Interviewer: The binder covers a patch of an exonuclease domain-containing protein from Rhodospirillales, where helices and loops present aromatic, aliphatic and acidic side chains.

The target sequence is: MRGDDHALIVMDLEWTAWEGSWQRHWTGPGEEMEVVQIGAVRLADTPGLEELGAFEILVRPRINPTLDRYFTDLTGITQDRLDREGVDLKVALGEFAEFIAPSTEAFGFGDEFTHIVTNCQLYGLANPFADCKCDDVRAVVMAHLGVEWVPNSSDLPELMDFTPPGAMHQGLSDSRCVAEALRRARKVGRF

The starting minibinder is: LEDMSEEELMDFLEKVAYLLKNYPEKITPEEIQFAQEIYNYAYNRGPEELKKKAIQVLKLYIKKR

The two are predicted to dock like this:
């Protein structure tokens, strides 16, 4: 393996949610955590973690295909855009697998592959990431900030004084927020 | 937290912000912990203004260390 082909994948997911879903762990009537967006960046494995590529895809949920207003207000992902541009989860996972290859490892705020596993089980789909893992970098970012609480990835621009890379609560933009936090952590040897 | 209004929580956060700016030696760990609890409370429940204020307070604390 050539060293210049080694890249770090930083990913973020958006999934269906209703007001209060987080506190009740999606146990409300008919609530399921269904992926609506996959976002990711490919970073050079250098001190600068330069962005080499970007990935973003919209996914049509099967159980709750009509997005709740809470979700659309939070993310800015509209039903019209989802209807026009969204693909089936199986298609999205195939394209994402091509994006991350040859890596079997990604980085995120939490283990984002757990949500993909859950959705594959929910839909009866094979999981193409069975041999992959997502390393949770929340501890790295918390240590860099010197805090004992977990920030939301979309709050990192405010907390760390950088320009938001796009609309917050969207997969690619939030992936870029995590990437910038990791750049700052790498500069001081924490990542 | 549950027994405080949004206005009361905002007033608390404004007090802590004032102390961080002017009398940082008077800030207690308990006050910072409560600001963190307000952030967690507001994280997915709203209101967004309360969340933004909690973030500003915690940012001031991070910078003062």

How do they meet?

Designer: The binder's second and third helices lie over target Trp149 and Pro151 and the acidic Asp155, Glu158 and Asp161, with an edge reaching Trp22. All structures and binding effects here are model predictions, not experimental findings.

Interviewer: The first step makes Ile62Met and Arg65Thr in the binder. Ile62 rests on target Leu145 and Val147, while Arg65 hydrogen-bonds to the backbone of Leu145 and Gly146. What happens?

Designer: Predicted binding is essentially unchanged, so the start remains the working design. Met62 covers the same hydrophobic residues. Thr65 has no lasting contact and binder Lys63 loses its salt bridge to target Asp161, suggesting some tolerance at this end.

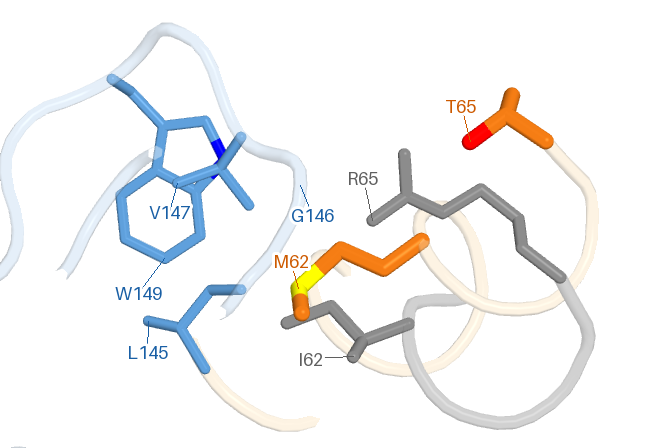
Ile62Met and Arg65Thr near target Leu145, Gly146 and Val147, with old side chains gray, new ones orange and target residues blue. Throughout, dashed lines are the polar contacts of just the one model drawn; some don't hold up in repeat predictions, and the text doesn't count them.

Interviewer: What about Tyr39His with Arg65Val, again replacing that backbone-bonding arginine? Tyr39 lies against target Trp149, Pro151 and Asp155, hydrogen-bonding to Asp155 and the Asn152 backbone.

Designer: The pair is predicted to impair binding and is dropped. No reliable bound arrangement emerges. Since threonine was tolerated at 65, I suspect the histidine, which lacks tyrosine's reach.

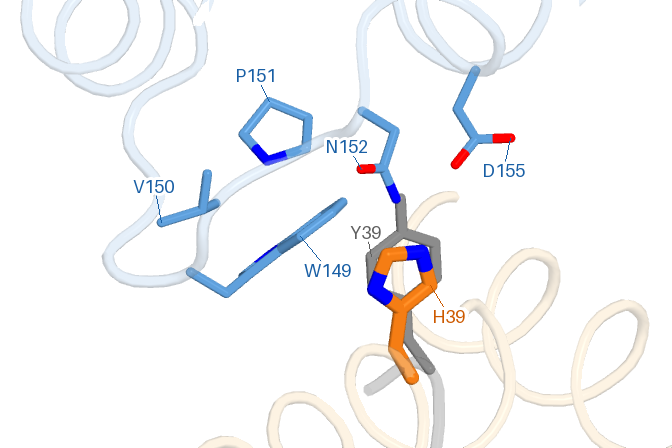
Tyr39His beside target Trp149, Pro151, Asn152 and Asp155.

Interviewer: Binder Asn44 touches target Trp22. How does Asn44His fare?

Designer: It scores level with the working design and is not kept. His44 still meets Trp22 and adds hydrogen bonds to target Tyr70, but contacts shift around binder Tyr39 and Tyr43, perhaps offsetting them.

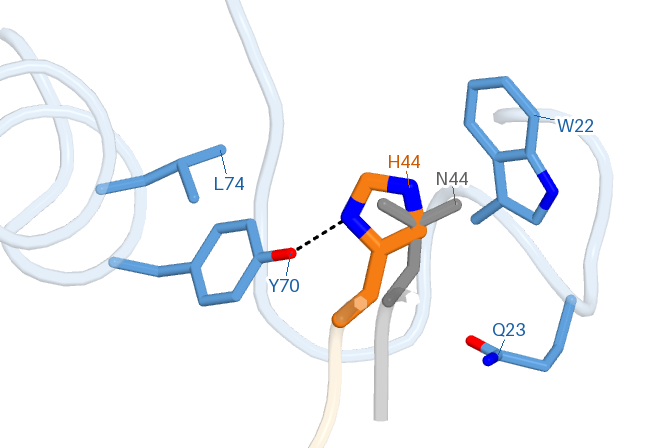
Asn44His near target Trp22 and Tyr70.

Interviewer: Next come Gln36Arg and Tyr39Phe. Both original residues lean on target Trp149, and Tyr39 also bonds to Asn152 and Asp155.

Designer: This is computed to be unfavorable, so neither stays. The variant's placement is too uncertain to read contacts from. Phenylalanine lacks the hydrogen-bonding hydroxyl, a plausible cause, though the arginine could also contribute.

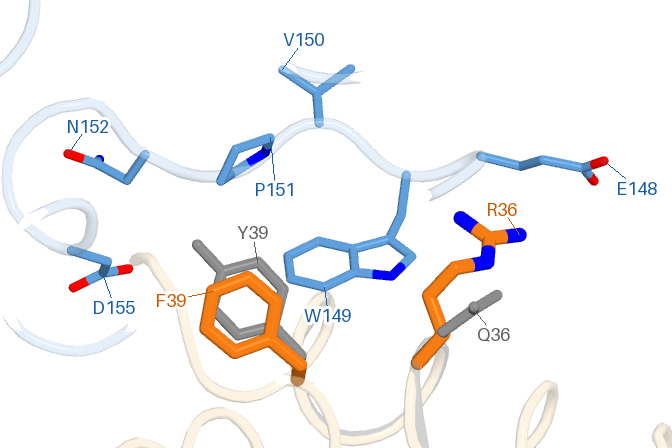
Tyr39Phe and Gln36Arg, laid onto the earlier design's pose, near target Trp149, Asn152 and Asp155.

Interviewer: And Asn44Phe with Gly46Leu? Asn44 sits against target Trp22, while Gly46, in a binder loop, makes no stable contact.

Designer: The prediction hardly moves, and the working design stands. Phe44 lies on Trp22 and bonds through its backbone to target Tyr70, while Leu46 reaches Tyr70 and Leu74. Extra hydrophobic coverage here apparently isn't enough.

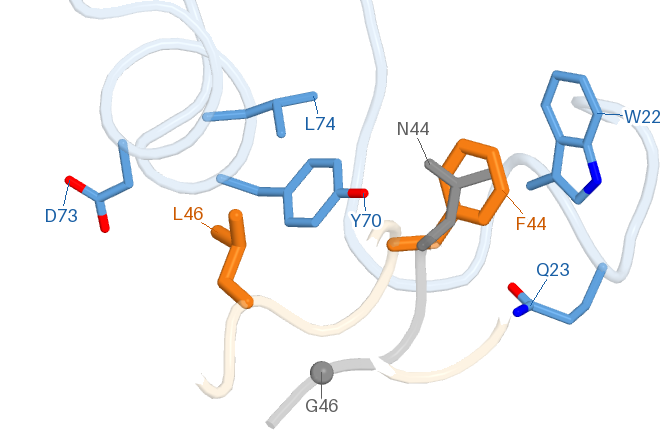
Asn44Phe and Gly46Leu near target Trp22, Tyr70 and Leu74.

Interviewer: Tyr18Glu replaces a residue in the binder's first helix with no consistent target contact. Does it matter?

Designer: It is computed to be neutral and is set aside. Glu18 also stays off the target, so its charge probably has little to act on.

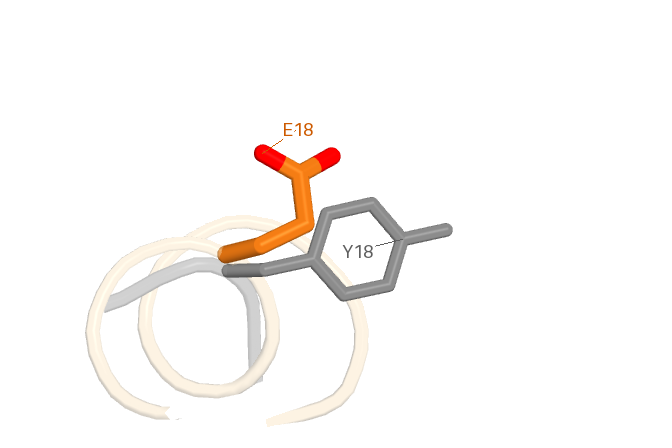
Tyr18Glu, with no target residue close enough to draw.

Interviewer: Now Asn44Leu and Ile55Leu. Asn44 meets target Trp22, and Ile55 nestles against Asp155, Glu158 and Leu159.

Designer: Neither a gain nor a loss is predicted, and neither is kept. Each leucine retains its predecessor's partners. At 55, one aliphatic side chain seems to substitute for another of equal size.

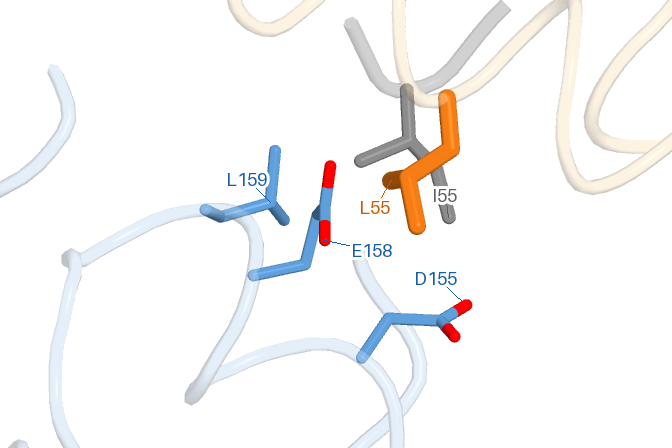
Ile55Leu against target Asp155, Glu158 and Leu159.

Interviewer: What of Asn44Thr, at the Trp22 contact, with Gln56His, where the glutamine only grazes target Glu158?

Designer: Predicted binding stays about the same, as does the working design. Thr44 trades Trp22 for a hydrogen bond to target Gln23, and His56 has no persistent partner. Position 44 looks accommodating.

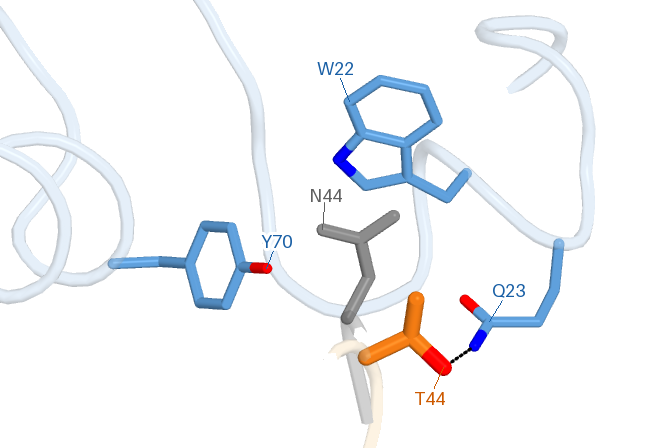
Asn44Thr near target Trp22, Gln23 and Tyr70.

Interviewer: Binder Lys51 forms a salt bridge with target Asp155. What does Lys51His do?

Designer: It is predicted to improve binding and enters the working design. His51 hydrogen-bonds to the same aspartate. A shorter, less flexible side chain may be cheaper to hold in place, though the contacts alone don't explain the advantage.

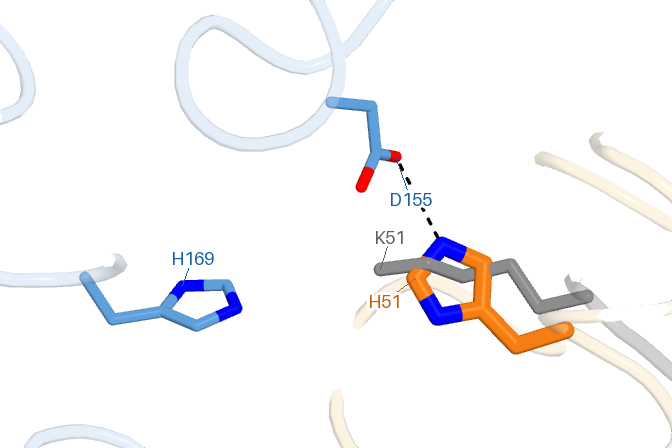
Lys51His near target Asp155 and His169.

Interviewer: Then Lys15Ala, where the binder's first-helix lysine has no regular partner on the target?

Designer: It makes no appreciable predicted difference and isn't retained. Ala15 is likewise out of contact, consistent with this helix lying away from the interface.

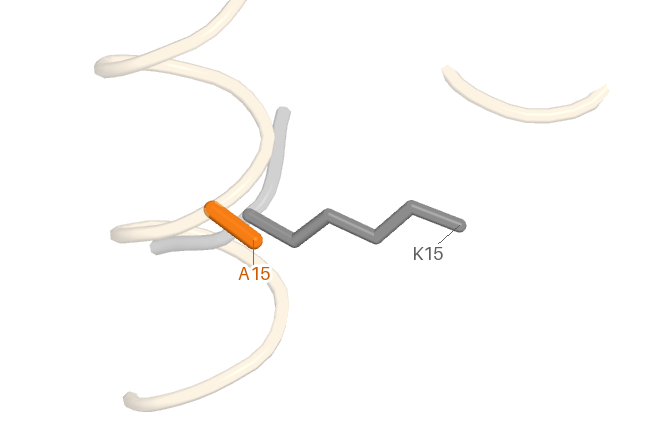
Lys15Ala, with no target residue within drawing range.

Interviewer: The next step pairs Asn44His with Arg45Lys. Asn44 now touches target Trp22 and bonds through its backbone to Tyr70, while Arg45 has no settled contact.

Designer: The pair scores alongside the working design, which is unchanged. His44 adds a hydrogen bond to Trp22 and Lys45 just brushes target Gln23, apparently too little to matter.

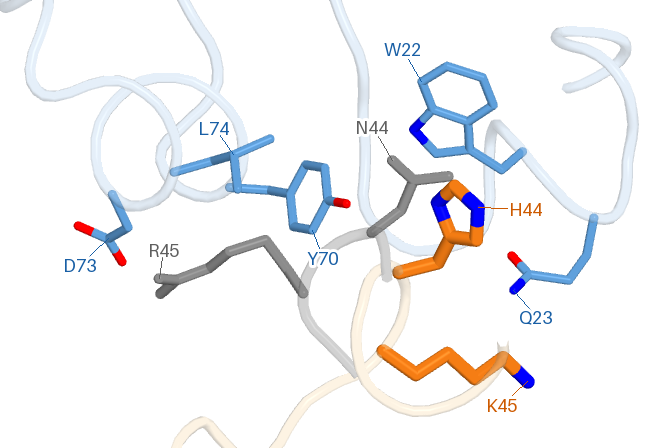
Asn44His and Arg45Lys near target Trp22, Gln23 and Tyr70.

Interviewer: And Asn44His with Gly46Gln? Asn44 has those same Trp22 and Tyr70 contacts, and Gly46 has no lasting ones.

Designer: This is a predicted gain, and both carry forward. His44 stacks up the same contacts as in the last step, including the Trp22 hydrogen bond, while Gln46 settles against target Tyr70. Histidine brought no gain earlier, which points toward glutamine or the combination. Leu46 also reached Tyr70 without benefit, so contact alone is an incomplete explanation.

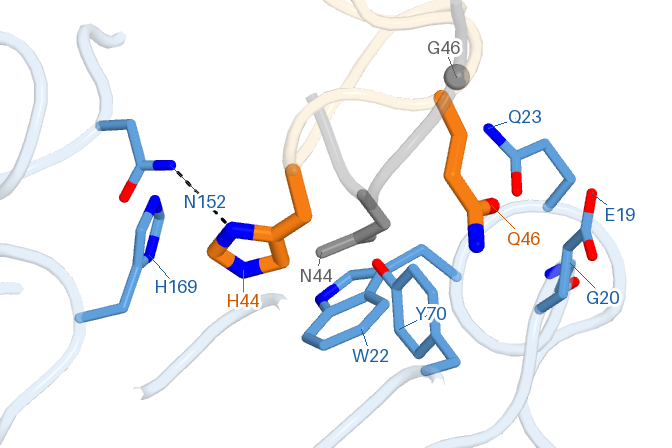
Asn44His and Gly46Gln near target Trp22, Gln23 and Tyr70.

Interviewer: Consider Tyr39Trp and Lys63Glu. Tyr39 spans target Trp149, Pro151, Asn152 and Asp155, and Lys63 forms a salt bridge with Asp161.

Designer: The variant is predicted to bind far more weakly and is discarded. Trp39 keeps Trp149, Pro151 and the Asp155 hydrogen bond but loses Asn152. Glu63 puts negative charge beside Asp161, and binder Lys59 loses its salt bridge to target Glu158. Ring misfit and charge repulsion could both contribute.

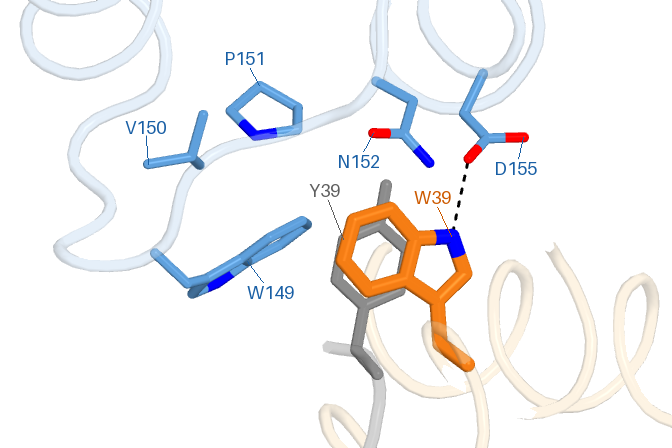
Tyr39Trp beside target Trp149, Pro151, Asn152 and Asp155.

Interviewer: How about Tyr39Leu, at that same network, with Tyr43Phe, whose tyrosine rests on target Asn152?

Designer: That is a predicted loss, and both tyrosines stay. Leu39 retains only Trp149 and makes no hydrogen bonds, whereas Phe43 keeps Asn152 and adds target His169. The lost contacts at 39 seem the likelier cause.

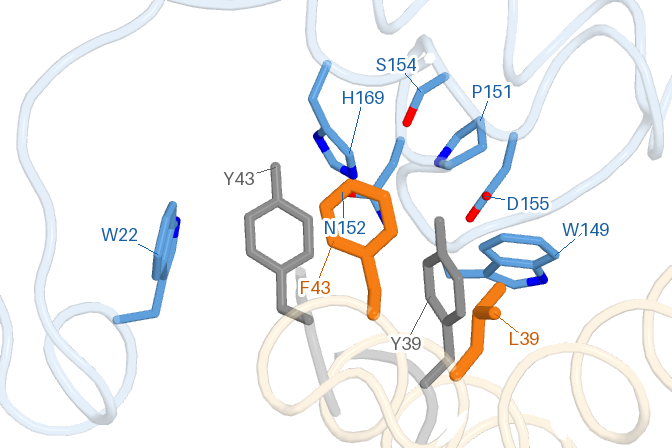
Tyr39Leu and Tyr43Phe near target Trp149, Asn152, Asp155 and His169.

Interviewer: Next are Arg45Phe and Ile55Asn. Arg45 has no firm partner, while Ile55 lies on target Asp155, Glu158 and Leu159.

Designer: They score below the working design and are left out. Phe45 only skims target Tyr70, and Asn55 loses Leu159. Some new packing appears elsewhere, but binder Lys59 and Lys63 lose salt bridges to Glu158 and Asp161. A polar residue may suit Leu159 poorly, though neither replacement is isolated.

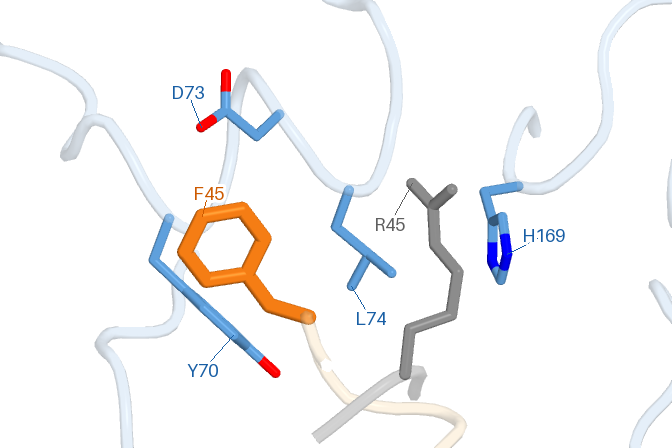
Arg45Phe near target Tyr70, Asp73 and Leu74.

Interviewer: And Gln36Val with Ile55Val? Gln36 touches target Trp149, and Ile55 covers Asp155, Glu158 and Leu159.

Designer: Together they are computed to be favorable and join the working design. Both valines keep those partners, and binder Ile62 now reaches Trp149. Compact hydrophobic side chains may let the helices seat more closely, but the credit can't be divided.

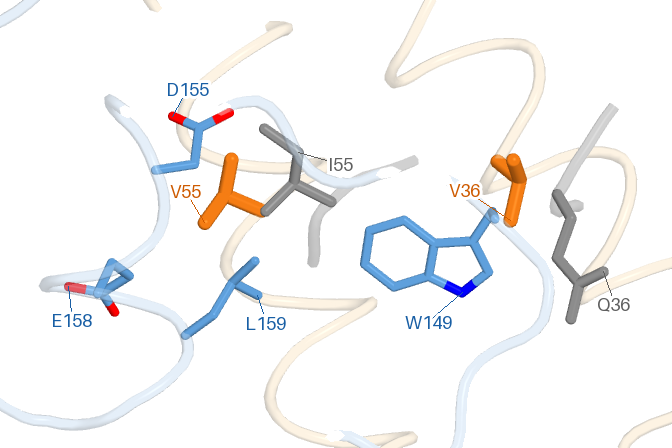
Ile55Val and Gln36Val near target Trp149, Asp155, Glu158 and Leu159.

Interviewer: Which design is best overall?

Designer: The one carrying Gln36Val, Asn44His, Gly46Gln, Lys51His and Ile55Val. It is predicted to bind far more tightly than the start, with a confidently modelled interface in which Gln46 now rests on target Leu74.

Its sequence is: LEDMSEEELMDFLEKVAYLLKNYPEKITPEEIQFAVEIYNYAYHRQPEELHKKAVQVLKLYIKKR

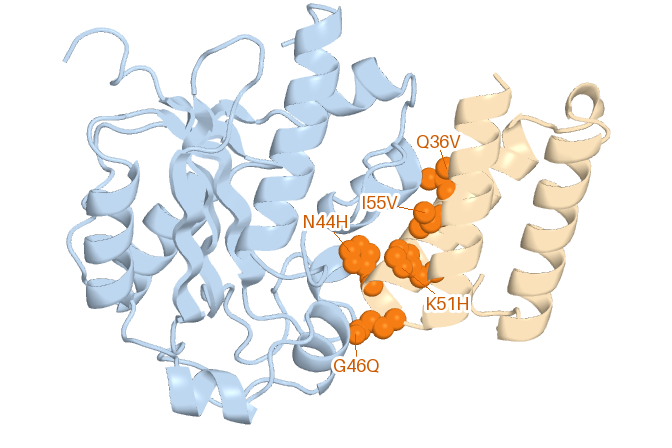
The final complex, with the target pale blue, the binder pale orange and side chains that differ from the start as orange spheres.

Interviewer: What does this target want from a binder?

Designer: The predictions favor tyrosine at binder position 39, with a ring to cover target Trp149 and Pro151 and hydrogen bonding to Asn152 and Asp155. Around it they favor aliphatic side chains: Val36, Leu58 and Ile62 on Trp149, and Val55 against Leu159. The target's acidic stretch is best met by His51 at Asp155 and by positive Lys59 and Lys63 at Glu158 and Asp161. At the more tolerant edge, Tyr43 covers Asn152 and His169, and His44 with Gln46 is the preferred pairing for Trp22, Tyr70 and Leu74.

They argue against replacing Tyr39, placing an acid at 63 or making 55 polar, although each warning comes from paired replacements.